# Refining a minibinder against a universal stress protein

The target is a universal stress protein from Trebonia sp., or possibly one domain of it: MSTDMPATGDVHLVVGYDGSPPATRALDAAVRLLHGRTGSIEVVYIAHLPAVDMLSADAIAGVEDSFDEVSRDLQAQVRDQLRGREDRWVFARGDGAVPDVLIATAARLRDTHPGDTVAIMVGSSSQAMHRVVGSVAVSLARHADVPIMIVP

The starting design is a 92-residue minibinder: MTLREFLRERGLDPSFKFASSRDEARVYVMQLIAEFWREEYDPEDSLLVLPRTDDGLVAEILDPDLRVLLRVDADITEDEDGDVDVDLDIEE

Predicted complex (target, then binder):
């Protein structure tokens, strides 16, 4: 059985990205899903502040410098992977819990592109060489109101 | 094995009662389909979940070319006694 994915307009894909192999595969799948369609990819890096006891002003500045450095590195990885599609994607940093950031991103895209299709894409996690639906995907299924693709 | 056989091994038919909330039933169905996906499909096949918070969910297993290999449309409703009914419409 072969069926086109239904879409009534442009397709906008939110990809959770941390530079890991599953995230890289999710980004590849996003590219394949957009083949022959108009739309965009929003690649989202979610930064977590460390749960440290006390932070001085210098330590806080150091943490932000570290996030900027990681963000630059990840953006360069995405740019390399998405060569030839530079006008089809954006890279963003979000702060907070991963499913919350992804849901908020999808909601914003739906609000700013009425009538278009918005979906969230995440890589599957692996446990003992078996693909597993992780806690992010469960939280998305419970709380998101857009399609969620879990890429192995 | 087929999804119907998989359900039968677990004491379920495509229409069953669920003894918790509709939200927990959606998670349960998603996890059930994900387990079937893990056991019976190729490592490169994807799982697509379309949450329908009022009416249930749709789950699809897709090959790498995005062809649908399995589609399950789950209606999740609450009966008069407050019990949750799950009705799976399975398309292969």
């Amino acid at each position: 059985m072969s069926t086109d994915m239904p879409a009534t307009g442009d397709v906008h894909l939110v990809v959770g990205y941390d530079g890991s192999p599953p995230a890289t595969r999710a980004l590849d799948a996003a590219v394949r899903l957009l083949h022959g369609r108009t739309g965009s990819i929003e690649v989202v890096y979610i930064a977590h502040l460390p749960a440290v006891d006390m932070l001085s002003a210098d330590a806080i500045a150091g943490v932000e410098d570290s996030f900027d450095e990681v963000s630059r590195d990840l953006q360069a990885q995405v740019r390399d992977q998405l060569r030839g599609r530079e006008d089809r994607w954006v890279f963003a940093r979000g702060d907070g819990a991963v499913p919350d950031v992804l849901i908020a991103t999808a909601a914003r895209l739906r609000d700013t592109h009425p009538g278009d299709t918005v979906a969230i894409m995440v890589g599957s996690s692996s446990q003992a060489m078996h693909r597993v639906v992780g806690s992010v995907a469960v939280s998305l299924a419970r709380h998101a109101d857009v399609p969620i693709m879990i890429v192995p | 094995m087929t999804l119907r056989e998989f359900l039968r091994e677990r004491g379920l038919d495509p229409s069953f009662k669920f003894a918790s909330s509709r939200d927990e039933a959606r998670v349960y169905v998603m996890q059930l389909i994900a387990e079937f996906w893990r056991e019976e499909y190729d490592p490169e096949d994807s799982l697509l979940v379309l949450p329908r918070t009022d009416d249930g969910l749709v789950a699809e297993i897709l090959d790498p070319d995005l062809r649908v290999l399995l589609r399950v449309d789950a209606d999740i409703t609450e009966d008069e006694d407050g019990d949750v009914d799950v009705d799976l419409d399975i398309e292969e």

No experiments stand behind the structures or binding outcomes here; all are computed predictions.

The binder's second strand, including L47 to P51, runs alongside target residues V146 to I150 and forms backbone hydrogen bonds with them. Its second helix covers a hydrophobic patch around target V133, V138 and A141, with binder E24 forming a salt bridge to target R142. A binder loop carrying L66 and V68 reaches target L33 and M1.

Each candidate is made from the best design so far, called the parent, and compared with it. Substitutions, always in the binder, carry forward only when the candidate beats its parent.

## L47R

Does L47R, in the second strand, do anything to binding at all?

Result: Yes, it greatly weakens predicted binding. L47 rests against target I150 and shares a backbone hydrogen bond with it. With arginine, the binder cannot be placed reliably, plausibly because a charged group is costly to bury against a hydrophobic surface.

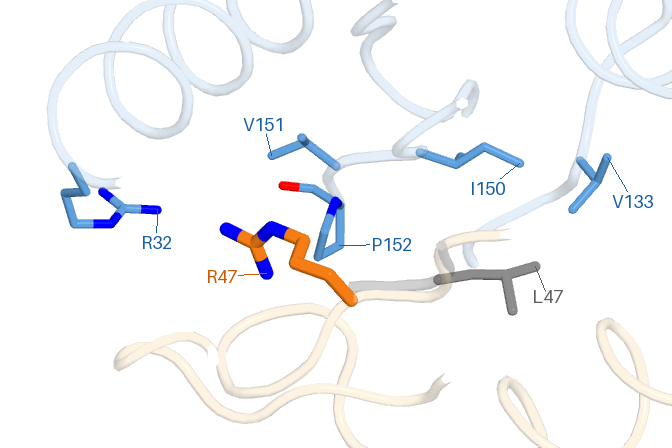
L47R overlaid on the parent's pose, with the old side chain gray, the new one orange and target residues, including V133 and I150, blue. Here and below, any dashes link polar atoms that lie close in one sampled model; a bond that most other predictions lack is treated as absent in the text.

## L48D

If the L48D candidate were built, would it beat the parent at binding?

Result: Probably not; it is predicted to fall far short. In the second strand, L48 contacts target M5 and M149, while the aspartate version finds no dependable binding position. A short, charged side chain is likely a poor partner for these greasy methionines.

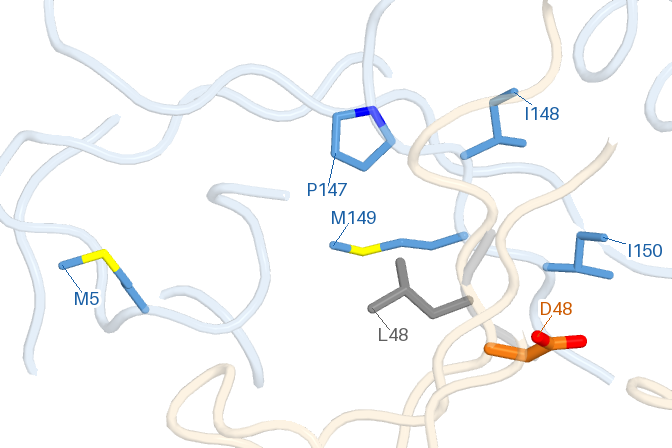
L48D beside target M5, P147 and M149.

## E44K and L47A

Would E44K in a loop and L47A in the second strand leave the binder binding any differently?

Result: Yes, far more weakly in the prediction. The parent's E44 only grazes target P152, whereas L47 lies against target I150. The candidate's placement is uncertain. Losing leucine's hydrophobic bulk is a reasonable suspect, but its effect cannot be separated from the charge reversal.

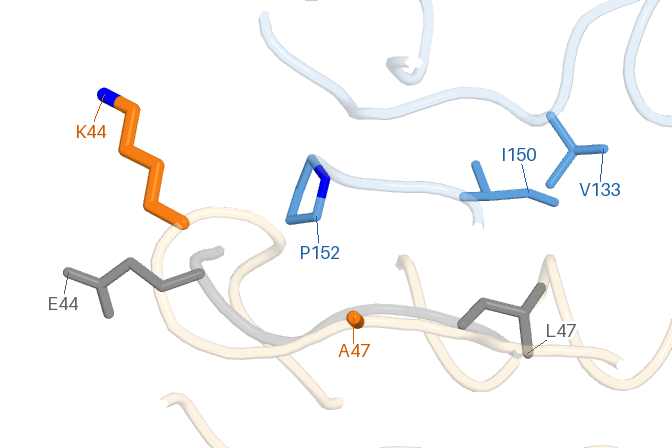
L47A and E44K overlaid on the parent's pose, near target V133, I150 and P152.

## M1E and V49Y

Weaker or stronger: the binder with M1E at its N-terminus and V49Y in its second strand?

Result: Neither; predicted binding is about the same. Binder position 1 has no lasting contact either way. V49's backbone hydrogen bond to target I148 gives way to tyrosine packing against target M5, P147 and M149. The binder shifts, rearranging its helix contacts and losing its E24 salt bridge and L47 backbone bond. Gains and losses may cancel.

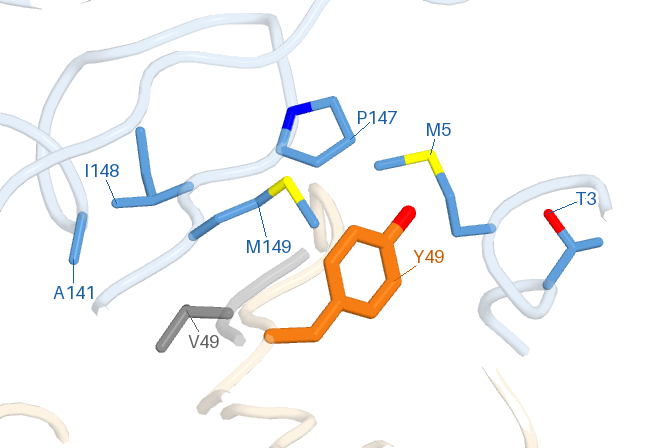
V49Y among target M5, P147, I148 and M149.

## M30F and L50K

How does predicted affinity change with M30F in the second helix and L50K in the second strand?

Result: It rises, and this candidate becomes the parent. F30 keeps methionine's contacts with target V133, V138 and A141 and adds A137 and I150, suggesting that the ring fills the patch more fully. K50 still lies against target P147 and adds a hydrogen bond to the backbone of target D4. Elsewhere, binder L66 gains a backbone bond with target T3. Either substitution, or both, could be responsible.

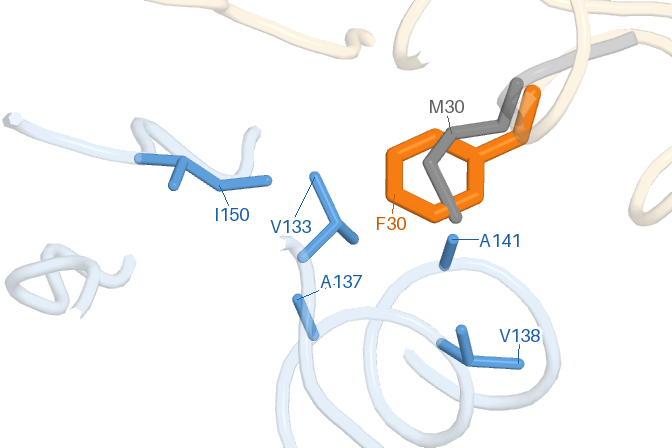
M30F with target V133, A137, V138, A141 and I150.

## R26M and R67G

Do R26M in the second helix and R67G in a loop affect binding at all?

Result: Yes, they sharply weaken predicted binding. In the parent, R26 hydrogen-bonds to the backbone of target A141 and R142, and R67 brushes target M1 and S2. No trustworthy arrangement emerges for the candidate. Methionine cannot replace arginine's side-chain hydrogen bonds and glycine may loosen the loop, but neither is tested alone.

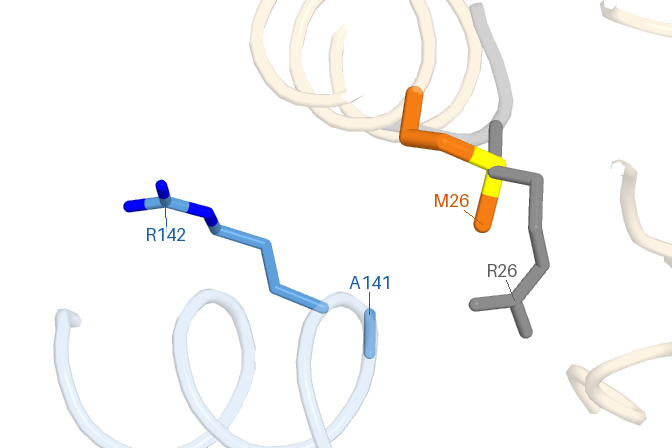
R26M near target A141 and R142.

## P51I

Would a binder built with P51I, in the second strand, outperform the parent?

Result: Probably not; its computed binding is far weaker. P51 nestles against target D145, V146 and P147, and with isoleucine the complex is no longer convincingly modelled. Hydrophobicity alone seems insufficient here; proline's compact ring or restricted backbone may be what suits this target loop.

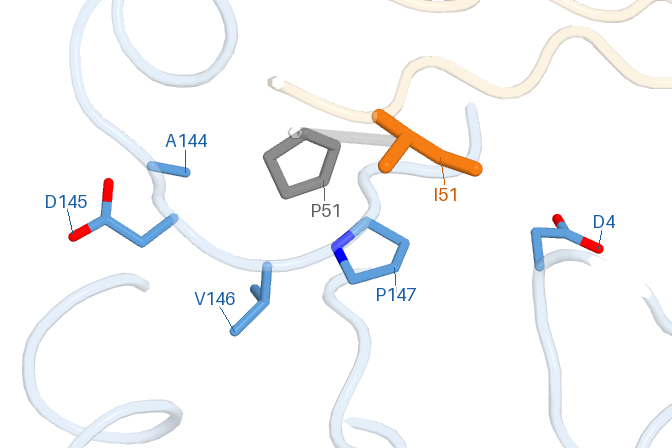
P51I beside target D145, V146 and P147.

## L66F

Would the loop substitution L66F make the binder hold the target any differently?

Result: Yes, it is predicted to bind more strongly, and becomes the new parent. Leucine's packing reaches only target L33. Phenylalanine extends this to target M1, A29, R32 and M149, keeping the backbone bond to T3. The broad ring appears to bridge the target's helix, strand and N-terminus, outweighing a lost hydrogen bond between binder E60 and target T3.

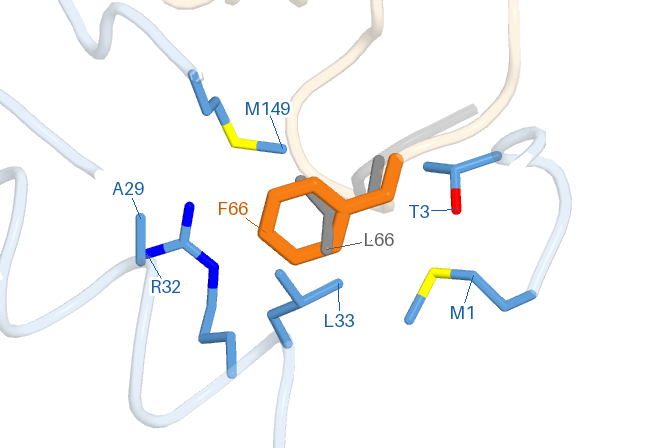
L66F among target M1, T3, A29, R32, L33 and M149.

## R38Q

Is the binder weaker or stronger with R38Q in its second helix?

Result: Neither, as modelled. R38 skims target H130, R131 and V132. Glutamine leans on target R131 and hydrogen-bonds to its backbone, while binder W37 gains contact with target V133. These additions bring no clear benefit, perhaps because the new bond merely replaces one with water.

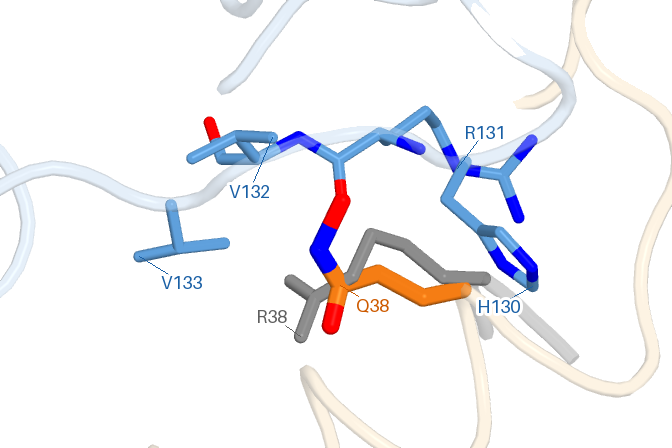
R38Q by the target loop from H130 to V133.

## E44D

What happens to predicted affinity with the loop substitution E44D?

Result: It holds steady. Glutamate and aspartate both make only glancing contact with target P152. Shortening a peripheral side chain while keeping its charge apparently changes little.

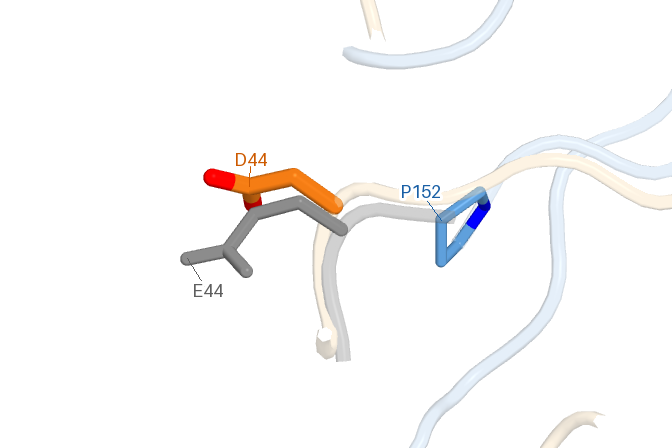
E44D near target P152.

## F66G and R67D

Do the neighboring loop substitutions F66G and R67D do anything to binding?

Result: Yes, they are predicted to weaken it. G66 loses all of the ring's packing and the backbone bond to target T3, while D67 loses arginine's faint contact with target S2. A salt bridge from binder R71 to target D4 also disappears. Removing the ring is a likely cause, though the charge reversal may contribute.

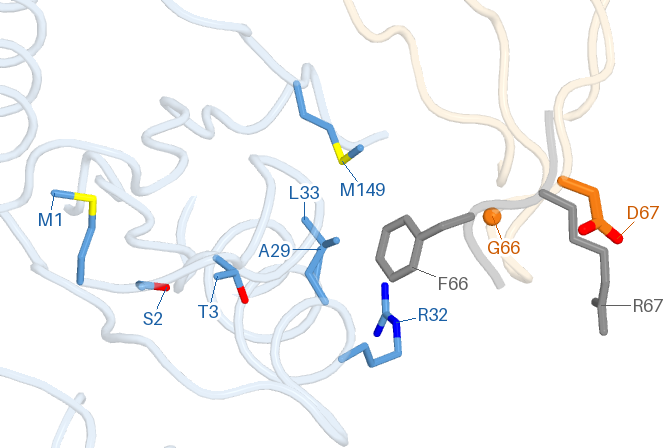
F66G and R67D with target M1, S2, T3, L33 and M149.

## W37T and L47W

Assuming it were built, would a candidate with W37T in the second helix and L47W in the second strand beat the parent?

Result: Probably not; it is expected to bind far more weakly. T37 loses tryptophan's contacts with target I150 and P152. W47 retains leucine's packing and backbone bond with target I150 and also reaches V133. The new tryptophan may fail to replace the old one, or may itself be too bulky.

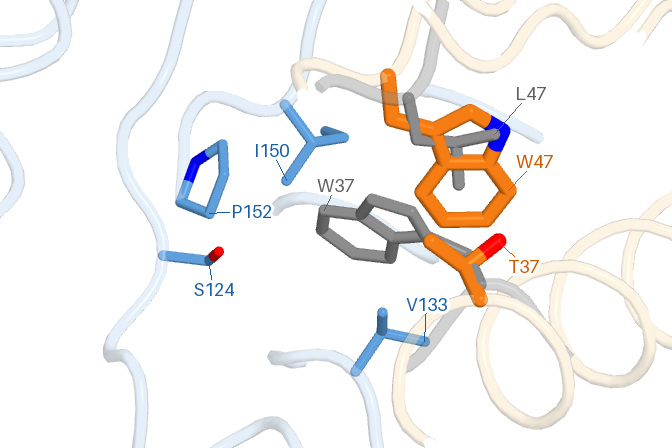
L47W and W37T near target V133, I150 and P152.

## P51G

Would P51G, in the second strand, leave binding any different from the parent's?

Result: Yes, predicted binding is much weaker. Proline's fit against target D145, V146 and P147 dwindles to slight contact with D4 and P147. The binder shifts, and despite new strand contacts, its F30 loses target A137 and V138. Together with P51I, this suggests that proline's shape and rigidity help position the wider interface.

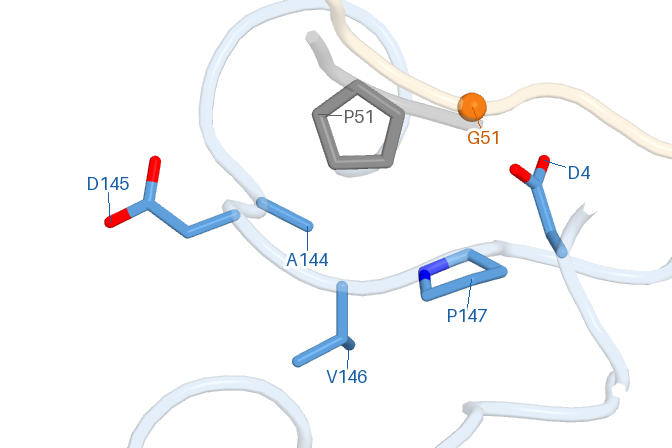
P51G with target D4, D145, V146 and P147.

## F66T

Weaker or stronger: the binder with F66T in its loop?

Result: Weaker, by prediction. Threonine hardly reaches target M1 and S2, giving up the packing around target L33 and M149 and the backbone bond to T3. Binder R71 again loses its salt bridge. A small polar side chain seems unable to span the surface that phenylalanine covers.

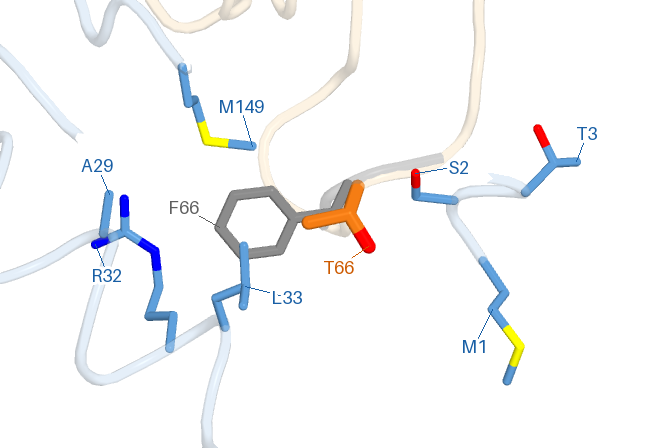
F66T among target M1, S2, A29, R32, L33 and M149.

## D45E and F66L

How does predicted affinity respond to the loop substitutions D45E and F66L?

Result: It falls. Either acid at binder position 45 just brushes target P152. L66 retains only the contact with target L33, although binder V68 gains a backbone bond with target M1. Since L66F alone improves the prediction, its reversal probably explains the decline.

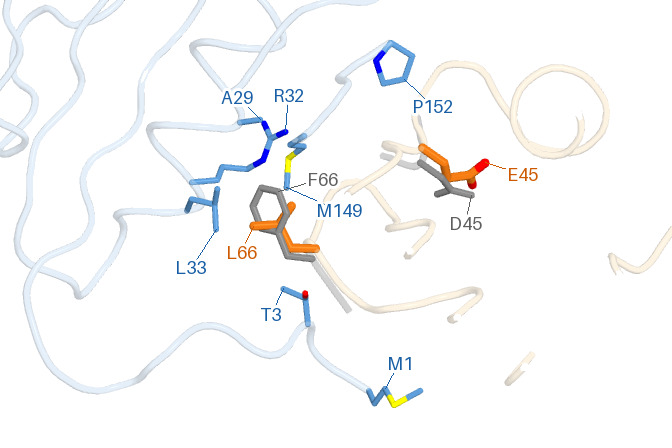
F66L and D45E with target M1, L33, M149 and P152.

## Q31H and R38F

Do Q31H and R38F, both in the second helix, alter binding at all?

Result: Not really; the pair is neutral in the prediction. Binder position 31 stays in marginal contact near target V138. F38 replaces arginine's light touch with packing against target R131, V132 and V133 and a backbone hydrogen bond to R131. Binder D23 also gains a salt bridge to target R142. The contacts do not explain the absence of a gain.

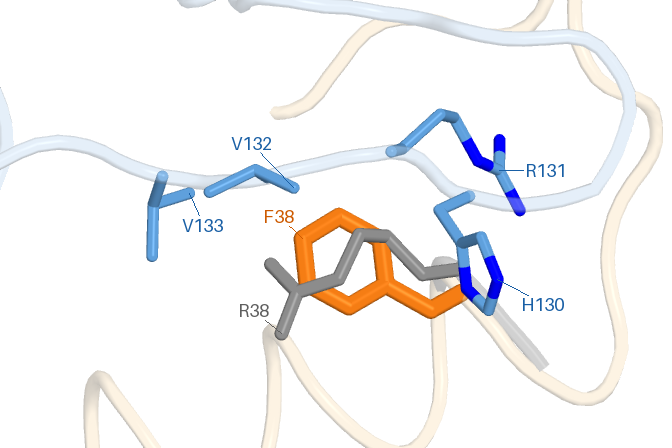
R38F beside target H130, R131, V132 and V133.

## E35D and E60A

If built, would a binder with E35D in the second helix and E60A in the third strand surpass the parent?

Result: Probably not; its predicted binding falls far short. E35 has no lasting target contact, and D35 only grazes target R131. A60 removes a negative charge near target D4, which would ordinarily seem helpful. Binder P51 loses contact with target P147, but the contacts hardly account for so large a drop. An effect on the binder's own fold is possible.

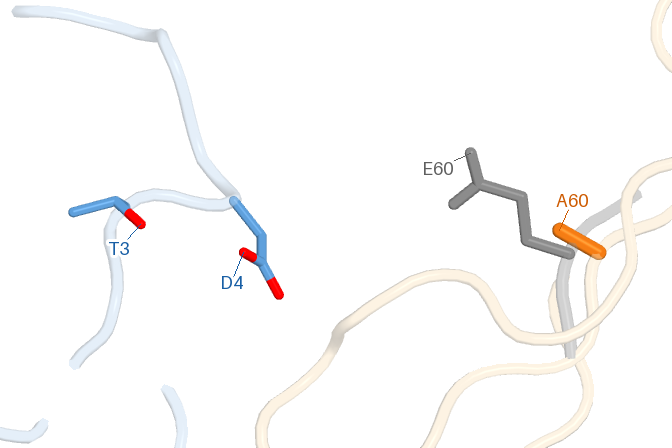
E60A near target T3 and D4.

## R26I and R71Q

Would R26I in the second helix and R71Q in the fourth strand change how tightly the binder holds?

Result: No, predicted binding is essentially unchanged. In this parent R26 only skims target R142, and isoleucine is similarly peripheral. Salt bridges from binder R71 to target D4 and from binder E24 to target R142 disappear, while binder V27 gains contact with target V138. Those bridges appear dispensable in this setting.

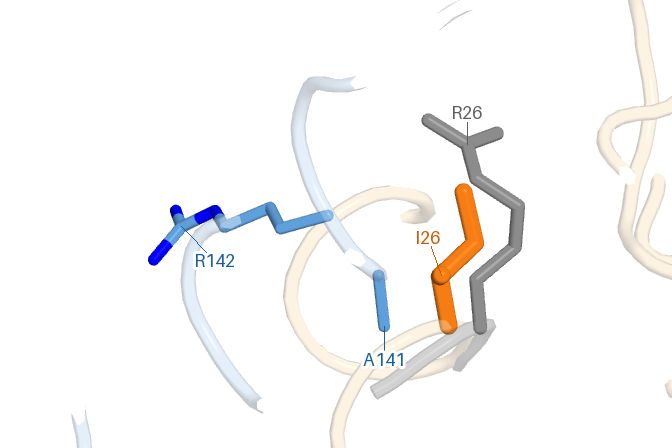
R26I beside target A141 and R142.

## What this target wants from a binder

The best design overall carries M30F, L50K and L66F. Its interface is confidently modelled, and its predicted binding is far better than the starting design's.

Its sequence is: MTLREFLRERGLDPSFKFASSRDEARVYVFQLIAEFWREEYDPEDSLLVKPRTDDGLVAEILDPDFRVLLRVDADITEDEDGDVDVDLDIEE

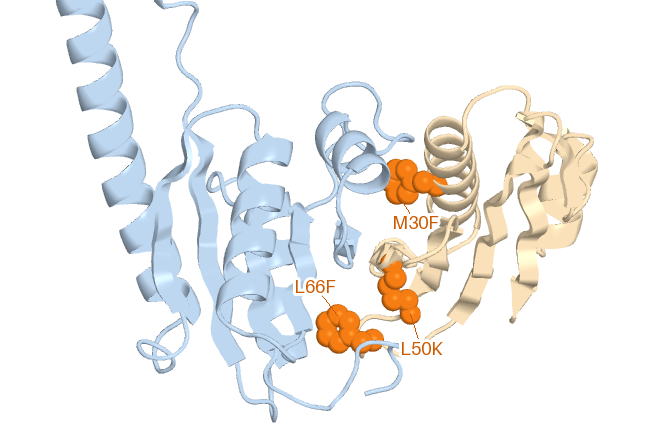
The final complex, with the target pale blue, the binder pale orange and the side chains changed by M30F, L50K and L66F as orange spheres.

The predictions favor a binder strand paired with target I148 and I150, with leucines at binder positions 47 and 48 against target I150 and M149. They favor proline at 51, against target D145 to P147, over either isoleucine or glycine.

Around that strand, they favor aromatic side chains on hydrophobic surfaces. The clearest case is binder F66, spanning target M1, A29, R32, L33 and M149. Binder F30 covers the patch around target V133 and V138, binder W37 covers target I150 and P152, and binder K50 adds a salt bridge to target D4, though the evidence for these three comes only from paired substitutions.

The predictions argue against arginine at 47, aspartate at 48 and smaller side chains at 66, and against the pairs E44K with L47A, W37T with L47W, R26M with R67G, and E35D with E60A. Binder position 38 tolerates varied side chains without a gain, so extra contacts alone are no promise of better predicted binding.